# A minibinder against a DUF1272 domain-containing protein

The target is a bacterial DUF1272 domain-containing protein.

Target sequence: MALEMRERCQRCAWPLGPDDDAAYVCSYESTFCATCANELNGICTDCSGELVRRPRRVRKSSGAETPSQA

Starting binder: SMSFADLVKLLVSMLKGGASEEEARKVMRAAVRQAEKEPDTSSNHRALVAGMREVEKDPENPNYDLAESILKSLHPSFADIMARKKRAAAGSG

Co-folded model of the target and the binder:
């Protein structure tokens, strides 16, 4: 299963696209923007575990542009 | 002088009205400098979120992509300001 790329901060609803570098997550993938993560002192409100920066998801290889058929 | 909240409202209004990226960046920079002066970071965070919500109400606006981009770029600058203020408040400065 891939990392769940939730699209909004669960605390303030700020949009967090999968390529956004300002998203933070706990080990259960509860997702927060950088501002809320800072206000929470890096502690998830759901599990009390640490918040870490979510890896950005670049598009998984642009296969539509590499297929030999095109 | 305009508060951070007022500058965010202005930024959203001018972007919806067709402002260029150059014009919007000038107001964005003013908003960042104003946020550095103001002590109430929670109120300013809510103002920024409200501004993004206003942009999202009009996805058909020709400037929608620019407006979203500008507000998203303002958000990391604002978060950095908040982190510095938090360190200073903790007595490290």
């Amino acid at each position: 299963m891939a990392l769940e790329m939730r699209e909004r901060c669960q605390r303030c609803a700020w949009p967090l696209g999968p390529d956004d570098d300002a998203a933070y997550v706990c080990s259960y993938e509860s997702t927060f923007c950088a501002t809320c993560a800072n206000e929470l002192n890096g502690i998830c409100t759901d599990c009390s575990g640490e918040l870490v920066r979510r890896p950005r998801r670049v598009r998984k290889s642009s296969g539509a542009e590499t297929p030999s058929q095109a | 002088s305009m508060s951070f909240a007022d500058l965010v409202k202005l930024l959203v209004s001018m972007l919806k009205g067709g402002a260029s990226e150059e014009e919007a960046r000038k107001v964005m920079r003013a908003a960042v400098r104003q946020a550095e002066k103001e002590p109430d970071t929670s109120s300013n965070h809510r103002a920024l979120v409200a501004g993004m919500r206003e942009v999202e109400k009009d996805p058909e606006n020709p400037n929608y992509d620019l407006a979203e981009s500008i507000l998203k770029s303002l958000h990391p600058s604002f978060a950095d300001i908040m982190a510095r203020k938090k360190r200073a408040a903790a007595g490290s400065g």

All structures here are computed, and every effect on binding is judged from those models rather than measured.

## Facing the target's C12 to P15

The first change is K72→L, in binder helix 4, where the lysine rests against the target's P15. Once it is introduced, the design is predicted to be a much weaker binder than the starting reference. No reliable docking emerges. Leucine could also pack against a proline, so lysine's charge or reach may be what matters.

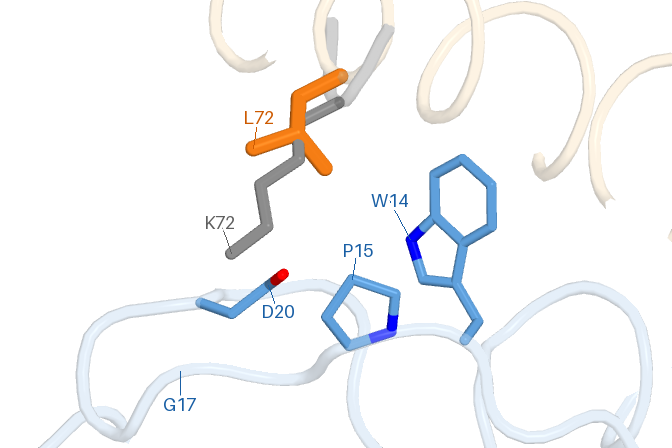
K72→L on the reference pose near target W14, P15 and D20, with the old side chain gray, the new one orange and target residues blue. Here and below, any dashes link polar atoms that lie close in one sampled model; the text follows the consensus of the predictions, so the two can differ.

H45→L replaces a helix 3 histidine lying against the target's C12 and T35. Edited this way, the binder is expected to bind far less strongly. Its placement again becomes uncertain, suggesting that hydrophobic bulk cannot stand in for the flat, polar ring.

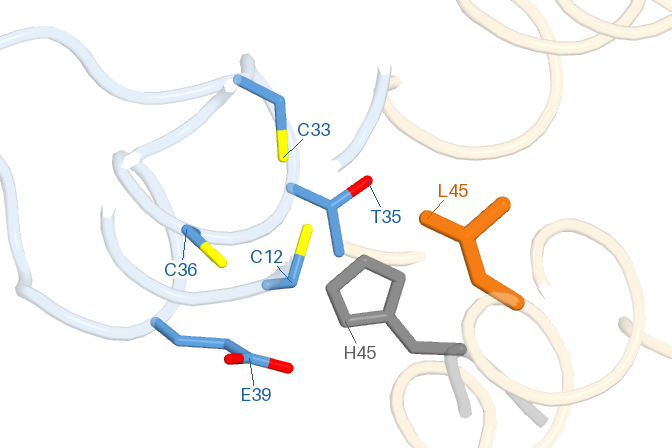
H45→L on the reference pose, near target C12, T35 and E39.

P76→I removes a helix 4 proline with no steady target contact. Carrying it, the binder is greatly improved in predicted binding and becomes the reference. Isoleucine makes no steady contact either, but binder H45 gains a hydrogen bond to the target's E39, and binder F78 now meets T35. Proline cannot donate a backbone hydrogen bond, so replacing it probably lets the helix settle better against the target.

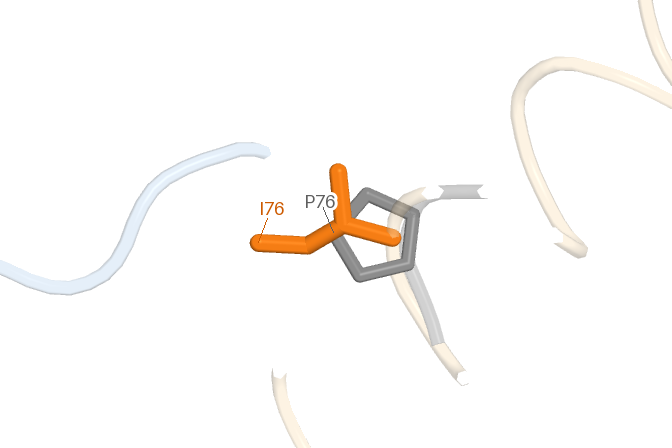
P76→I, with no target residue close enough to draw.

The next variant combines R25→E, at a helix 2 position without steady target contact, and M52→Y, where a helix 3 methionine covers the target's W14 and P15. With both, the design becomes a much weaker binder in the model. Tyrosine keeps the same partners and E25 finds none. A rigid ring may fit worse than methionine, but the charge reversal could also be responsible.

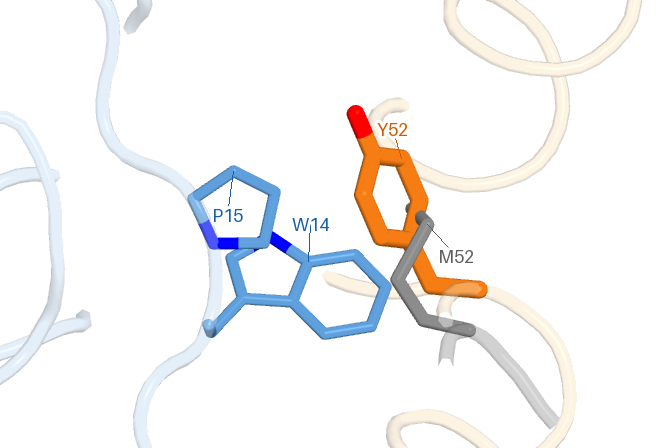
M52→Y beside target W14 and P15.

H45→Q and H75→I replace two histidines. H45 touches the target's C12 and T35 and bonds to E39; H75, in helix 4, lies against W14 and C33 and hydrogen-bonds to W14 and T35. This binder is predicted to hold the target far less strongly, and it has no dependable binding mode. Two polar anchors are altered at once, so I cannot divide the blame.

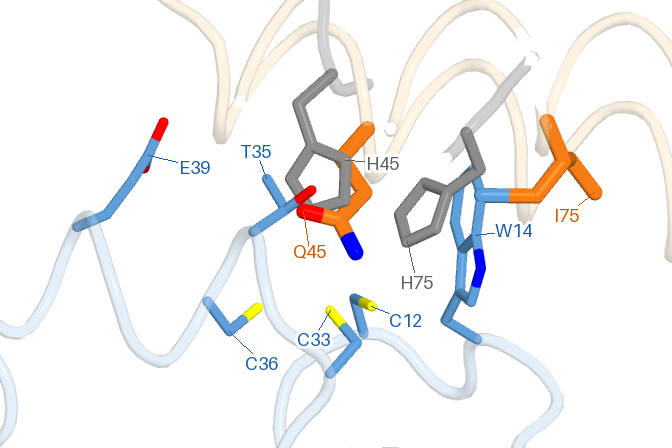
H45→Q and H75→I among target C12, W14, T35 and E39.

H45→W puts a larger ring at the same site beside C12, T35 and E39. Relative to the reference, computed binding is impaired. Tryptophan keeps C12 and T35 and reaches W14 and C33, but the E39 hydrogen bond disappears, as does binder F78's contact with T35. The site seems to suit histidine's size and polarity better than extra surface.

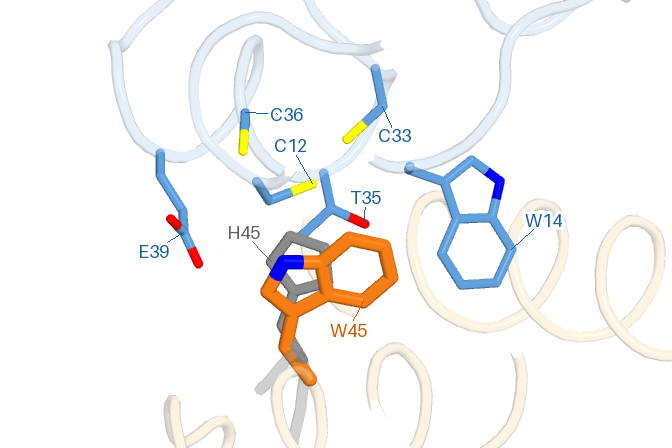
H45→W beside target C12, W14, C33, T35 and E39.

## Around the target's W14

H75→Q changes only the histidine that touches the target's W14, C33 and T35. With glutamine there, the design is a tighter binder by prediction and takes over as the reference. Q75 gives up C33 and the hydrogen bond to W14, but packs against W14 and T35 and still bonds to T35. Binder H45 now also packs against the target's E39, and binder K86 bonds to N38. A flexible amide may preserve the useful polar contact while letting neighbors seat better.

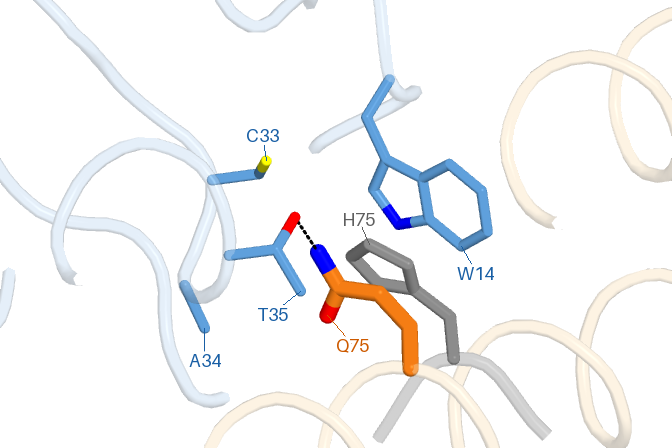
H75→Q beside target W14, C33 and T35.

M52→A trims the methionine covering the target's W14 and P15. So edited, the binder should bind much less strongly, according to the model. It no longer docks convincingly, most likely because a methyl group cannot fill the space against those two rings.

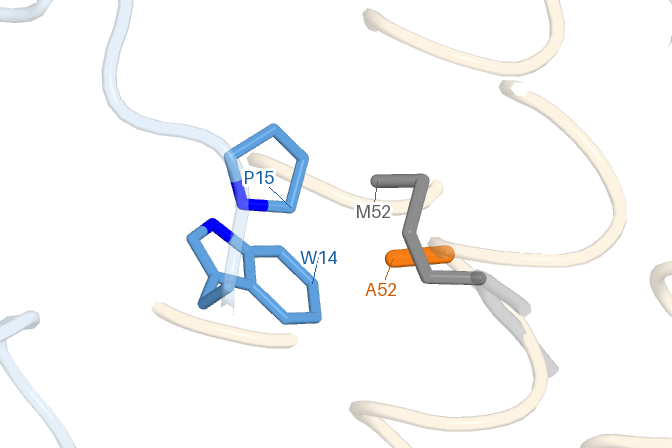
M52→A beside target W14 and P15.

L71→F enlarges a helix 4 leucine that only grazes the target's W14. The variant is severely impaired in predicted binding. Phenylalanine does pack against W14, so the contacts do not explain the loss; its bulk may disturb the binder's own packing.

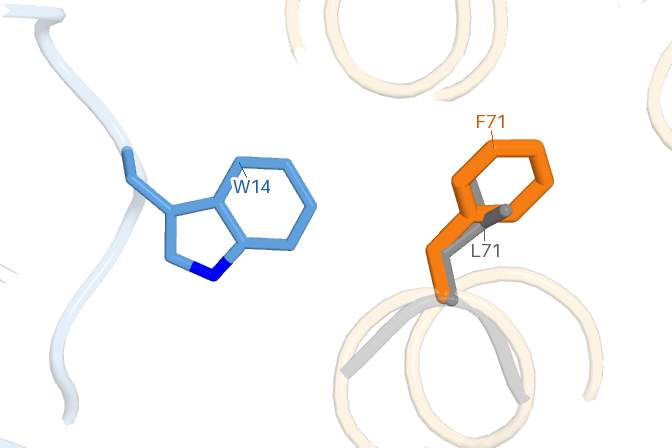
L71→F beside target W14.

A50→S adds a hydroxyl at a helix 3 position with no steady partner on the target. The modelled binder is neither appreciably tighter nor weaker, and the reference stands. Serine finds no partner either, which probably explains the indifference.

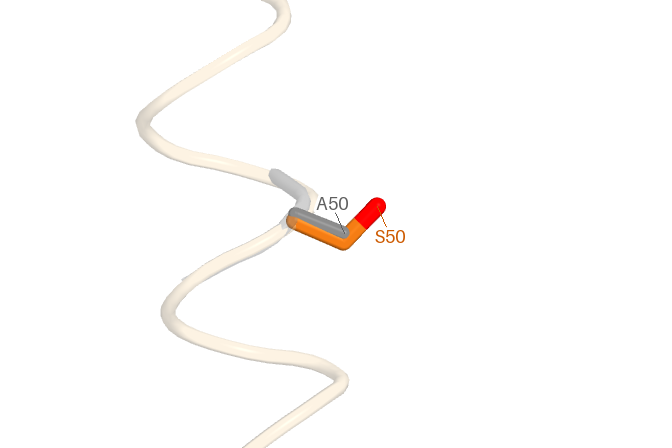
A50→S, with no target residue close enough to draw.

## Along the target's A34 to E39 helix

M82→T shortens a helix 4 methionine spanning the target's T35, N38 and E39. This binder is expected to bind about as strongly as the reference, and the change is not kept. Threonine merely brushes N38, and binder K86 loses its bond to that residue. Methionine's long reach is apparently dispensable.

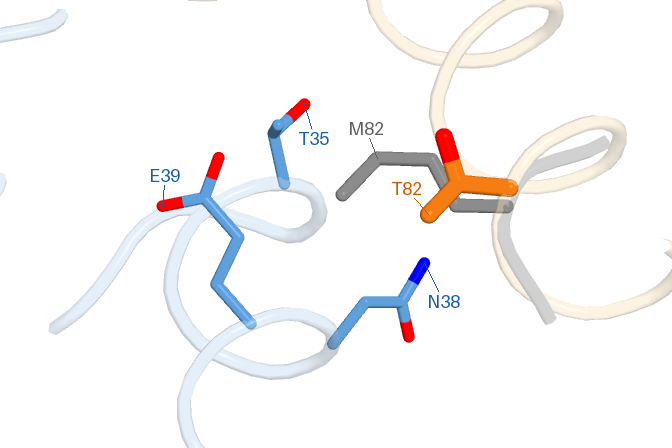
M82→T beside target T35, N38 and E39.

L71→V shrinks the leucine at the edge of the target's W14, while A79→E replaces a helix 4 alanine tucked against A34 and T35. Carrying both, the binder is heavily impaired in the prediction, with no trustworthy pose. Glutamate may be too large and too charged for that close approach, although valine could contribute.

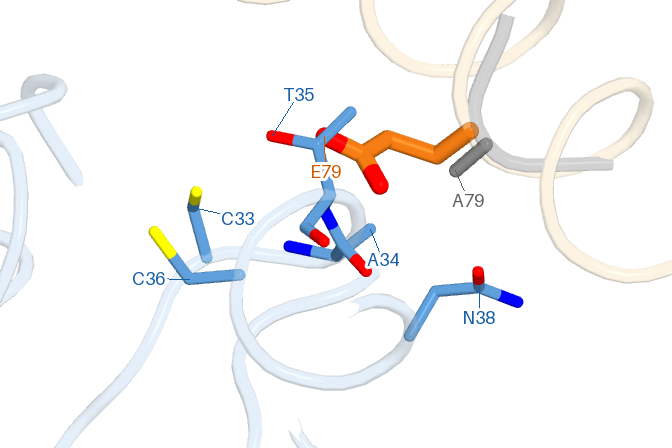
A79→E on the reference pose, near target A34, T35 and N38.

E60→G alters a loop residue without steady target contact, and M82→I replaces the methionine over the target's T35, N38 and E39. Once both are in, the design is computed to be a tighter binder, and both pass into the reference. I82 packs against N38 and E39, and binder A79 gains a backbone hydrogen bond to N38. Binder K86 trades its N38 bond for one to the E39 backbone and also packs against E39. Isoleucine may seat the helix better, or glycine may relax the loop; the pair does not separate these.

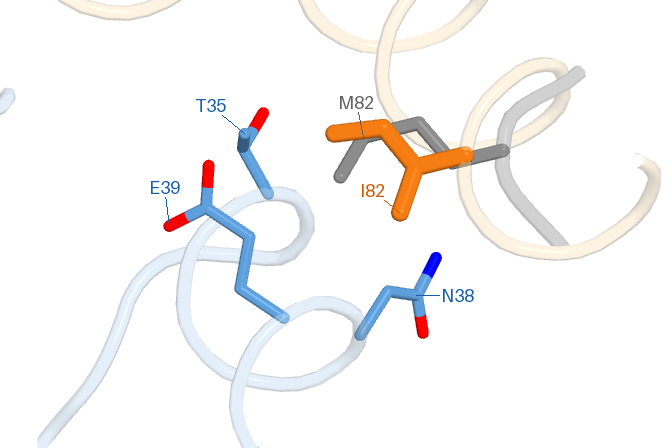
M82→I beside target T35, N38 and E39.

A79→V enlarges the alanine that touches the target's A34 and T35 and bonds through its backbone to N38. The edited binder is predicted to bind less strongly. Valine keeps A34 and T35, but the backbone bond goes. Binder I82 and K86 both lose E39, with K86 returning to its N38 bond. The extra methyl groups probably wedge the helices apart.

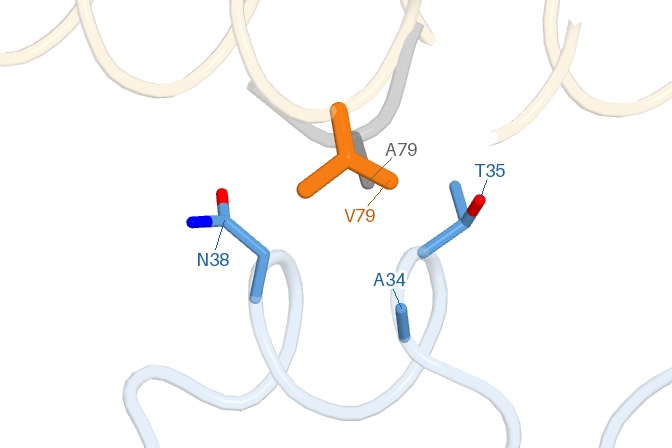
A79→V beside target A34, T35 and N38.

D80→Y and A83→S come together in helix 4, where D80 skims the target's N38 and A83 sits against it. Modelled binding is impaired relative to the reference. Both new residues make only glancing contact with N38. Loss of alanine's snug fit is a plausible cause, but tyrosine cannot be excluded.

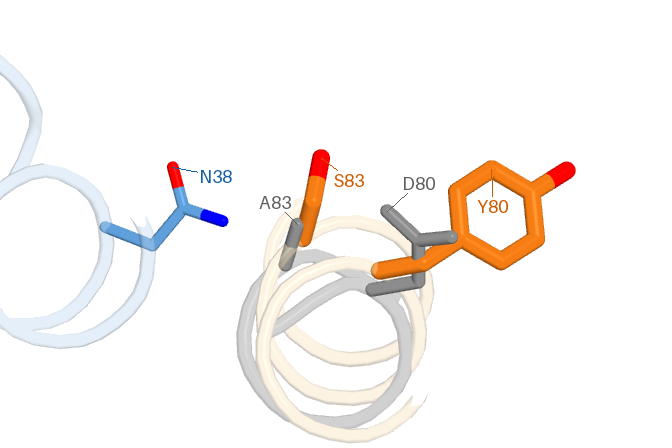
D80→Y and A83→S beside target N38.

## Polar contacts and the interface rim

E56→I removes a helix 3 glutamate salt-bridged to the target's R8, and Q75→M replaces the glutamine that touches W14 and bonds to T35. With these changes, the design is expected to be a far weaker binder. The model cannot place it with confidence. Neither hydrophobic side chain can supply the polar interaction it replaces, and either loss might suffice.

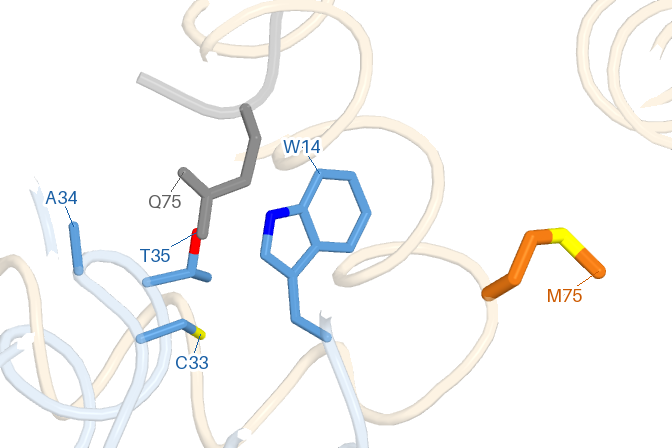
Q75→M on the reference pose, near target W14 and T35.

A79→Y sets an aromatic ring where alanine meets the target's A34, T35 and N38. This binder is predicted to bind much less strongly. Tyrosine hydrogen-bonds to the target's Y24 and packs against A34 and N38, but the T35 contact and the backbone bond vanish, and binder I82 and K86 again lose E39. As with valine, bulk appears to displace the helix.

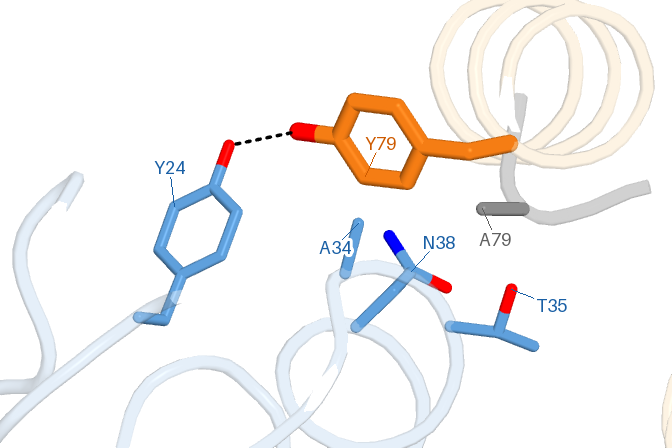
A79→Y beside target Y24, A34, T35 and N38.

K86→H replaces a helix 4 lysine that lies along the target's N38 and E39 and bonds to N41 and the E39 backbone. Carrying it, the binder is essentially unchanged in computed binding, so lysine stays. Histidine still touches E39 and bonds to N41, and it takes the N38 backbone as its other partner. Hydrogen bonding seems to count for more here than a full positive charge.

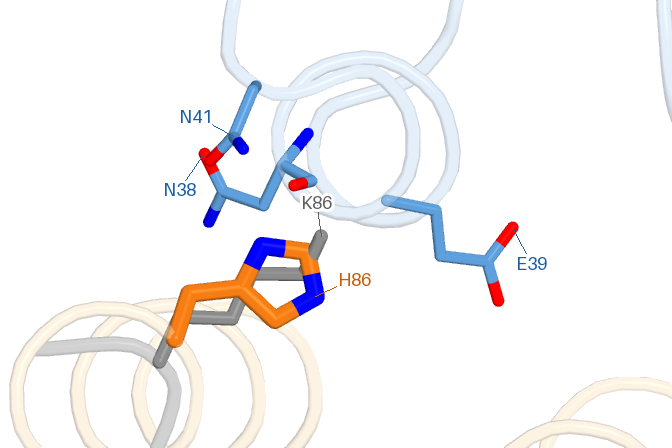
K86→H beside target N38, E39 and N41.

K72→E reverses the charge of a lysine that, in the current reference, lies against the target's W14 and P15 and forms a salt bridge with D20. The design becomes a much weaker binder in the prediction. Glutamate places a negative charge close to D20, presumably replacing attraction with repulsion. Together with the leucine result, this argues for a positive side chain.

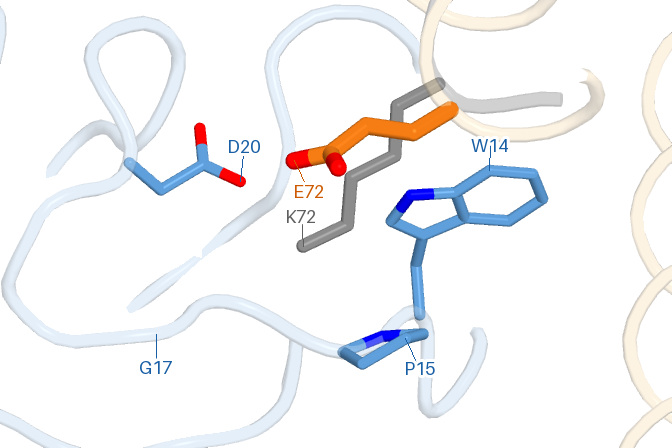
K72→E beside target W14, P15 and D20.

## The resulting interface

The best design carries H75→Q, P76→I, E60→G and M82→I. Its interface is modelled with confidence, and its predicted binding is far better than the start's.

Final binder: SMSFADLVKLLVSMLKGGASEEEARKVMRAAVRQAEKEPDTSSNHRALVAGMREVEKDPGNPNYDLAESILKSLQISFADIIARKKRAAAGSG

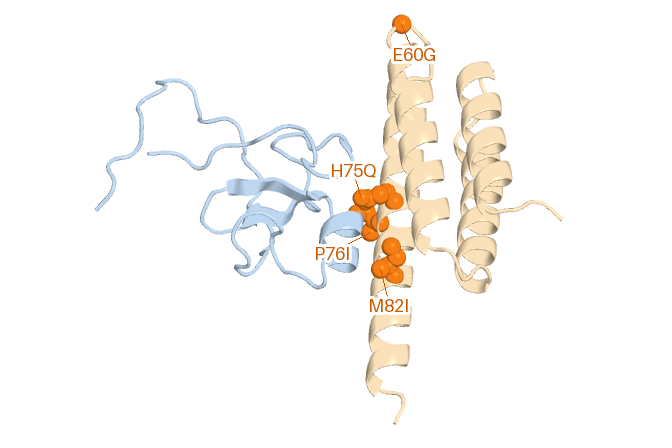
The final complex, with the target pale blue, the binder pale orange and side chains that differ from the start as orange spheres.

The predictions favor a binder that covers the target's C12, W14 and P15 with aliphatic side chains: methionine at 52, supported by L48 and V49, which were never varied. Around that patch they favor histidine at 45 for the target's E39, glutamine at 75 for T35, and lysine at 72 for D20. Binder E56 pairs with the target's R8, though it was never tested alone.

Along the target's A34 to E39 helix, the models prefer a close approach by binder helix 4, with isoleucine rather than proline at 76, alanine at 79 and probably at 83, and F78 against T35. Position 82 is more tolerant, with isoleucine in the best design, and either lysine or histidine at 86 supplies hydrogen bonds. They disfavor shrinking M52, replacing H45, removing or reversing the charge at 72, and adding bulk at 71 or 79, even when a larger residue makes new contacts.